Client: The target is an SRPBCC family protein from Pseudomonadota: MTIVVTDFIKAPIERVWMIVADFSGLKRWHPEVVQCETVGHGVGALRTVHFRDWWATERLERLDGLEHVIKYTVVECSRVANIGVKGCITLTPLSAESTRIDWVAGLDARSEHAADVNMALKAYYPTRIGHLKAALGLLG

The starting binder is an antibody Fv, with its heavy chain (HC) and light chain (LC) each numbered sequentially: VH: EVQLVQSGRGLVRPGGSLRLSCAASGFTFSLSQMSWVRQGPGMGLEWVSTITQLGRKTYYVDSVKGRFTISRDNSKDTLFLHMTSLRAEDTAVYYCAKHGTGPDSAPSFDSWGQGTLVTVSS VL: DIVMTQSPSTLSASVGDRVTITCRASQSIYDILAWYQQKPGKAPKLLMYKASNLHTGVPSRFSGSGSGTEFTLTISSLQTDDFATYYCQKDHLGKFTFGPGTKVEIK

Predicted structure:
């Protein structure tokens, strides 16, 4: 049971994409990130993101600048229940100055942790999109 | 039951090398972070090194960087510590330790091996 | 680097006493602190994690509290099995540090 978070951003799609697609640059705009370390480039690259009290390593699975799709998988995590979470962000242009963001994520439904983890992601991702809006100079 | 069974031999001269091993059972090894912690004679505990579940990240206390290498073989459920350029101050009991896997227990060591004494002396 | 201290370094007590051990960090570590018990010649045992969570199988006479820079471990009524050395331990960005230990001895 994956979750979907949808929001609308008052910025051109290419401005939004430059932030979302920057796999190694998360610390520059995400205020809760204490450290971000990246190994490799493009599909197969790994980023280890440290927050105050937890960390995750994510593998880049897809980075498609024509379709504005980025996919990732959590491959290691201090919160073991989160290992295997897959995420996909898709941007859709609504106008020259407006972009739709769809964030689809979750654990496989066969995981005993799926319900709790997916509910936590659904509660958290609107805040993450708020950080993205702030990085674009928008008031959220 | 979680078990961490250590092997390896512990008497070397300064500058020497030694490899410690820790065989794991009773839990899913590849889902757990693993660490080495040492204790010198009459001393407190000192964290030495940590390795993540797939071994993609390793961490070391500054005093052992460049000399010690932590590794794991998830196909054999075994943790290793390869020590080189050994010094007298590396003399200690070395414990392997399993990190917790619950929601809040990953920063803690919830199971420990029996310890391996390593003595570095001329 | 974050420095961990413990007080007292040694504590003499009798069976039945209430014992409190303090751990301090030089910077905030939030609630990311664990406590361990170690008896001579034995591996440490986990007592508490995340400051106040009791590890499975640990007697309820043990409790932990604190956040930020100051943490306590309390034994409400000391038993003969509790004479040991106690260590606090932090995790900060994947680096771990133990406190210097507090030895609890028979009075």

Consultant: Every structure and every effect of a replacement discussed here is inferred from computer predictions, not measured.

Client: The first trial is LC G94N, at a CDR-L3 glycine that grazes target H50. True or false: the variant binds less tightly than its parent, the best design so far.

Consultant: True, it is predicted to bind less tightly. No reliable binding pose emerges. The loop may need glycine's small size or backbone freedom.

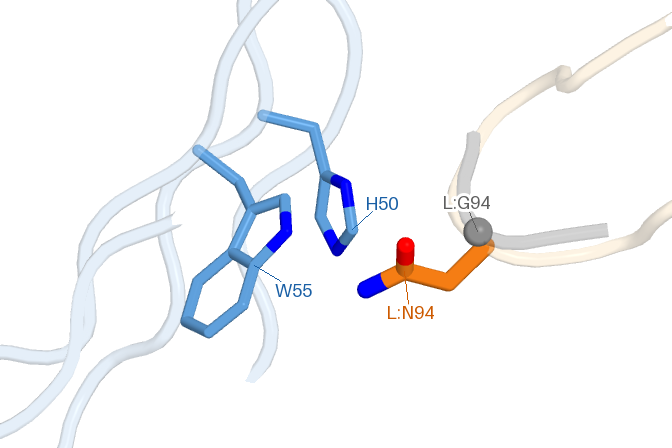
LC G94N near target H50 and W55, with the old side chain gray, the new one orange and target residues blue. Dashes in these pictures mark polar contacts in a single prediction; a bond that most other predictions lack is treated as absent in the text.

Client: HC T52, in CDR-H2, rests against target W55 and hydrogen-bonds to target E76. Is HC T52E bad news for binding?

Consultant: Yes, the prediction is bad news, and the variant's placement is uncertain. Glutamate probably forfeits the hydroxyl's hydrogen bond while bringing a like charge toward E76.

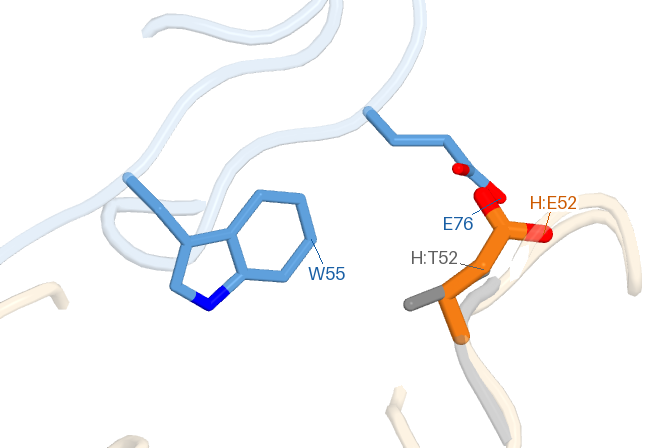
HC T52E laid onto the parent's pose, with target W55 and E76.

Client: HC Y59, also in CDR-H2, brushes target H50. Any benefit from HC Y59V?

Consultant: None, it's a predicted liability. Its contacts can't be assigned, but valine may be too short to reach where the tyrosine ring does.

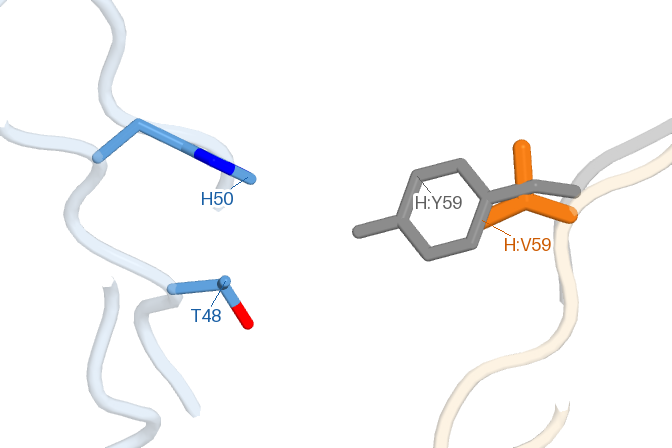
HC Y59V with target T48 and H50.

Client: HC A106, in CDR-H3, sits against target S78. Would HC A106D make a stronger or a weaker candidate?

Consultant: Weaker, by the prediction, with no dependable pose. Aspartate may be costly to strip of water in a spot that suits a methyl group.

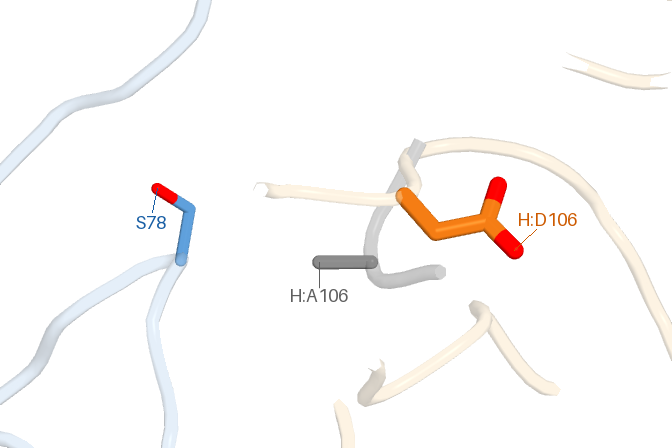
HC A106D with target S78.

Client: If HC A106G, at that same contact with target S78, were the only difference from the parent, would binding stay the same?

Consultant: No, it is expected to decrease. The pose is again unresolved. Losing the methyl group plausibly removes packing and loosens the loop.

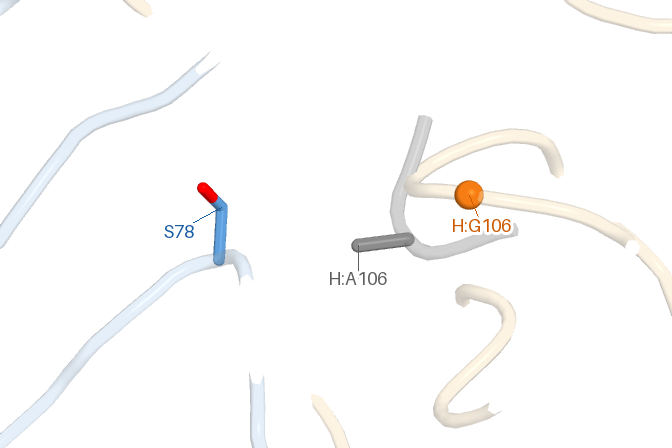
HC A106G with target S78.

Client: LC L93, in CDR-L3, lies against target V34 and H50. True or false: LC L93F binds less tightly than the parent.

Consultant: True, modelled binding is weaker, so the starting design remains the parent. No clear pose results; perhaps the rigid ring is too bulky for leucine's place.

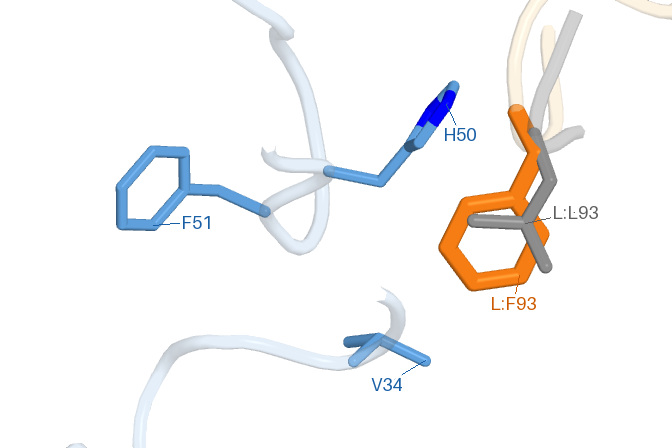
LC L93F with target V34, H50 and F51.

Client: HC P107, in CDR-H3, makes no lasting contact with the target. Is HC P107H bad news?

Consultant: No, it's very good news: predicted binding improves greatly, and this becomes the parent. The histidine hydrogen-bonds to the backbone of target D53, in a loop. Proline cannot donate a hydrogen bond, so the new anchor likely helps, though freeing the CDR backbone could also contribute.

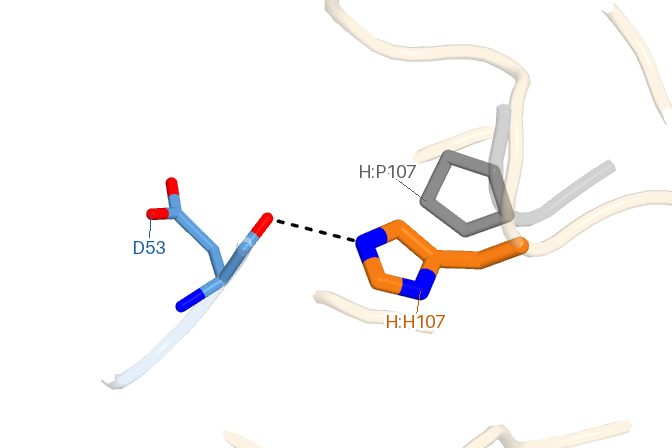
HC P107H with target D53.

Client: HC Q33, in CDR-H1, leans on target W55. Any benefit from HC Q33E?

Consultant: None, it's a large predicted liability, and the complex has no trustworthy arrangement. The shape hardly changes, so I suspect the charge, at a site that includes the acidic target residues D53 and E76.

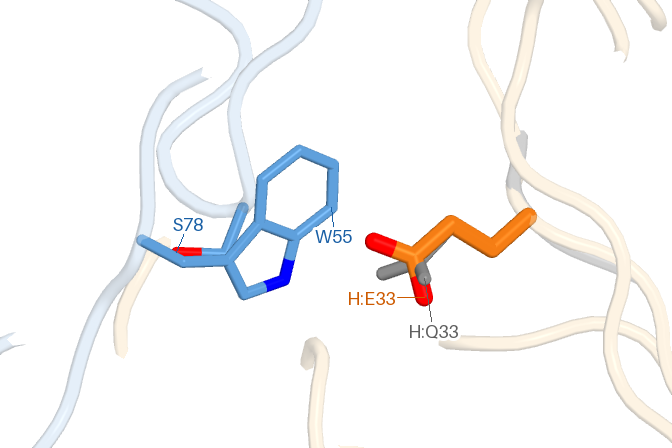
HC Q33E laid onto the parent's pose, with target W55 and S78.

Client: HC Q53, in CDR-H2, hydrogen-bonds through its backbone to target E76, bonds to the backbone of target C77 and touches target I83. Is HC Q53H a stronger or a weaker candidate?

Consultant: Much weaker, as modelled. Its contacts are uncertain, but a stiff ring probably cannot reproduce the reach and bonding geometry of glutamine's flexible amide.

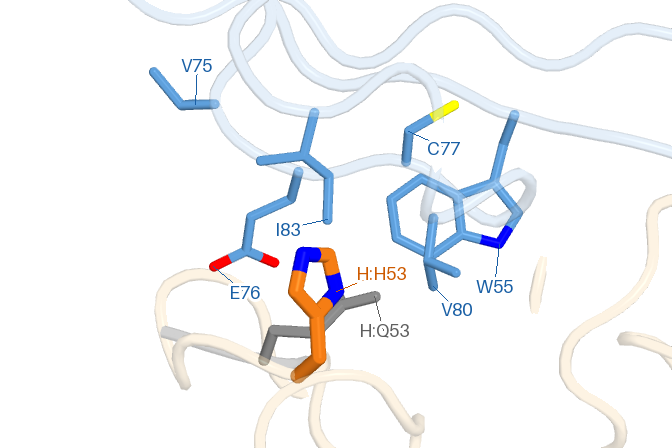
HC Q53H with target W55, V75, E76, C77, V80 and I83.

Client: Back to HC T52, which meets target W55 and bonds to target E76. With HC T52M as the only difference, would binding stay the same?

Consultant: No, computed binding falls sharply, leaving no convincing pose. Neutral methionine loses as glutamate does, which suggests the position needs threonine's compact shape, its hydroxyl or both.

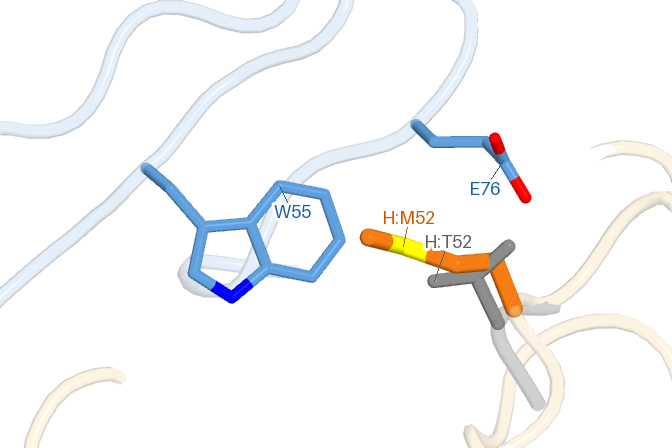
HC T52M with target W55 and E76.

Client: LC D91, in CDR-L3, has no consistent target contact. True or false: LC D91Y binds less tightly than the parent.

Consultant: False; it is predicted to bind far more tightly, and it joins HC P107H in the parent. The tyrosine only skims target H50 and W55, too little to explain such a gain. Removing a negative charge or supporting the neighboring loops may matter.

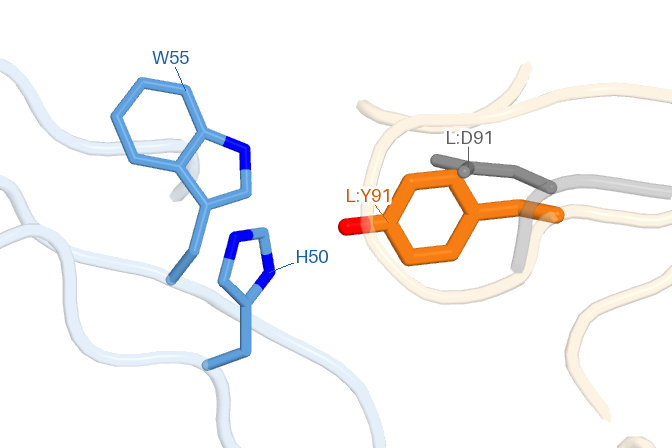
LC D91Y with target H50 and W55.

Client: In this parent, HC Q33 still rests on target W55. Is HC Q33E bad news here?

Consultant: Yes, very bad news for predicted binding. This time the glutamate is seen to keep the W55 contact, which points again to the charge, or to losing the amide.

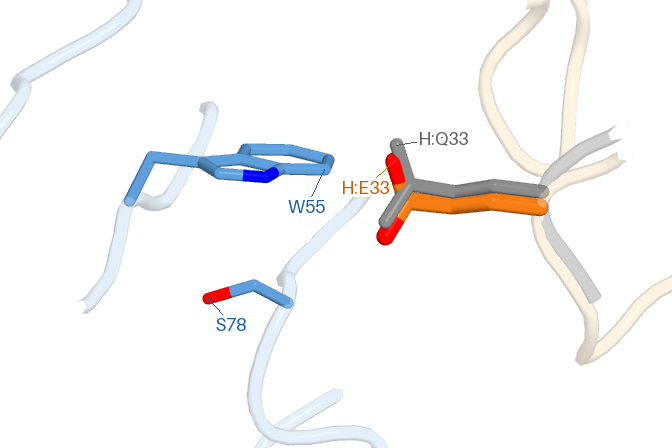
HC Q33E with target W55 and S78.

Client: Any benefit from HC A106H, replacing the alanine against target S78?

Consultant: None, it's a computed liability. Histidine keeps the S78 contact and adds a hydrogen bond to the backbone of target D53, so the contacts don't explain the loss. With aspartate and glycine also losing, alanine may simply be the size this loop accommodates best.

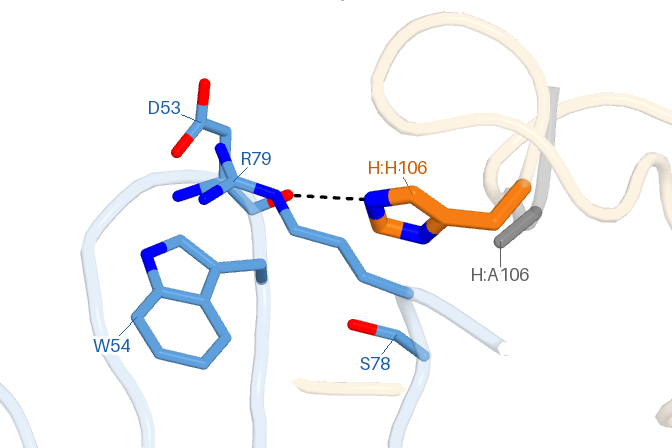
HC A106H with target D53, W54, S78 and R79.

Client: HC K57, in CDR-H2, forms a salt bridge with target E37 and lies against target T48. Would HC K57Y be stronger or weaker?

Consultant: Far weaker, the prediction suggests, with no settled pose. Tyrosine cannot supply the positive charge that pairs with E37, which is the likely cost.

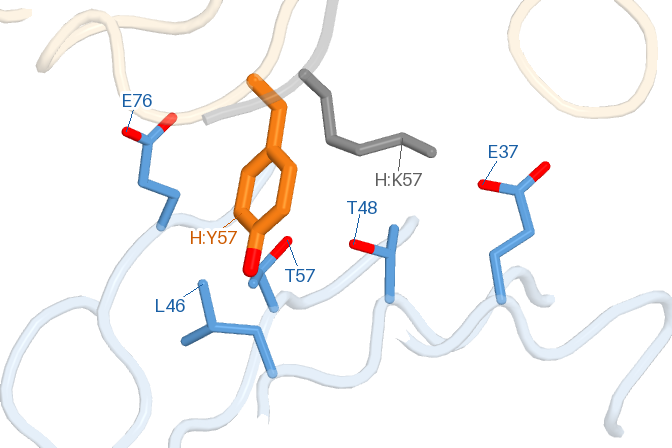
HC K57Y with target E37, L46, T48, T57 and E76.

Client: LC G94 still just reaches target H50. If LC G94P were the only difference, would binding hold steady?

Consultant: No, it is expected to drop steeply. Proline makes no sustained target contact. Taken with the asparagine result, this suggests glycine permits a loop shape or close approach that those residues hinder.

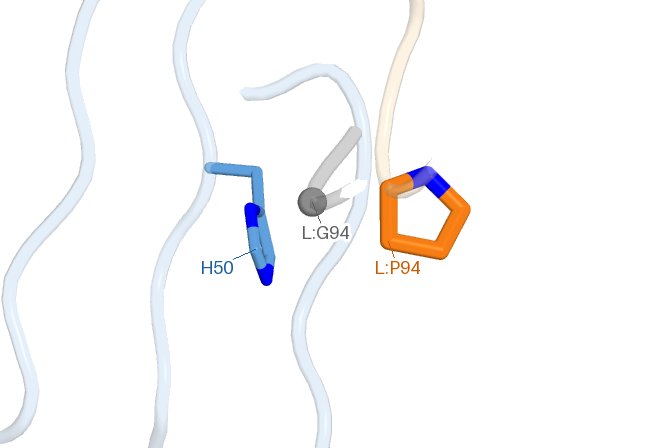
LC G94P with target H50.

Client: HC R56, in CDR-H2, presses against target L46 and E76, bonds to E76 through its backbone and sits near target R59. True or false: HC R56L binds less tightly than the parent.

Consultant: False; predicted binding is tighter, and the replacement is kept. Leucine retains both packing contacts and the backbone hydrogen bond. It probably relieves repulsion from the positive R59 while offering L46 a nonpolar partner.

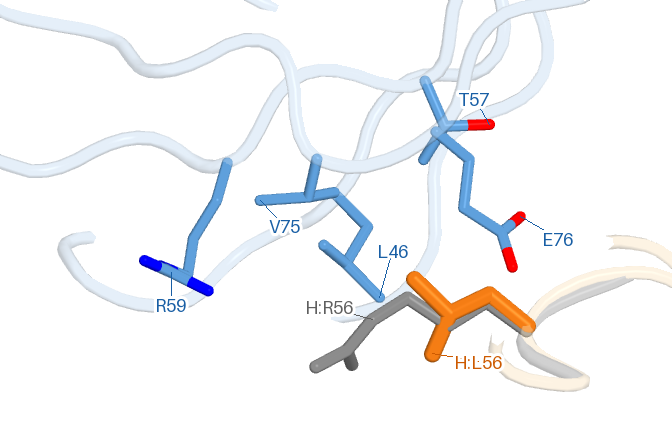
HC R56L with target L46, T57, R59, V75 and E76.

Client: Which design is best overall?

Consultant: The one carrying HC P107H, LC D91Y and HC R56L. It has a confidently modelled interface and is predicted to bind far better than the start: VH: EVQLVQSGRGLVRPGGSLRLSCAASGFTFSLSQMSWVRQGPGMGLEWVSTITQLGLKTYYVDSVKGRFTISRDNSKDTLFLHMTSLRAEDTAVYYCAKHGTGPDSAHSFDSWGQGTLVTVSS VL: DIVMTQSPSTLSASVGDRVTITCRASQSIYDILAWYQQKPGKAPKLLMYKASNLHTGVPSRFSGSGSGTEFTLTISSLQTDDFATYYCQKYHLGKFTFGPGTKVEIK

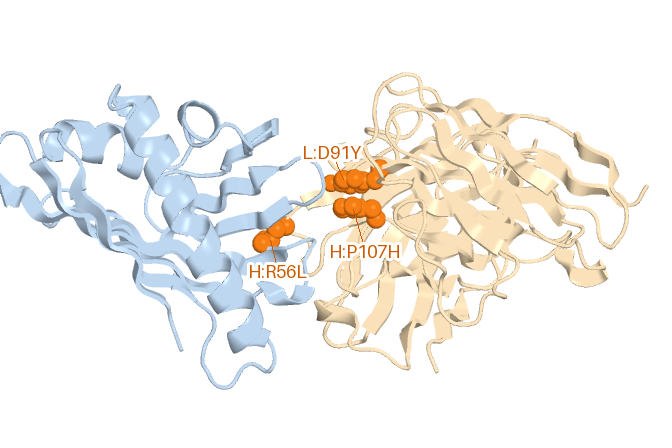
The whole final complex, with the target pale blue, the binder pale orange and the side chains from HC R56L, HC P107H and LC D91Y as orange spheres.

Client: What does this target want from a binder?

Consultant: The predictions favor a CDR-H2 that grips the strand residue E76 of the target, using HC T52 and the backbone of HC residues 53 to 56. They favor a small hydroxyl side chain at HC 52, a flexible amide at HC 53, a nonpolar residue at HC 56 and a positive charge at HC 57 for target E37. Target W55 is covered by HC T52 and the neutral HC Q33.

Around that core, they favor alanine at HC 106 against target S78 and histidine at HC 107 for the backbone of target D53. Near target H50, they prefer tyrosine at LC 91, leucine at LC 93, glycine at LC 94 and tyrosine at HC 59, which hydrogen-bonds to H50 in the final design.

They argue against acidic residues at HC 33, 52 and 106, a positive charge beside target R59, and extra bulk at HC 52, HC 106, LC 93 or LC 94. The largest predicted gains come from loop positions that start with no steady target contact.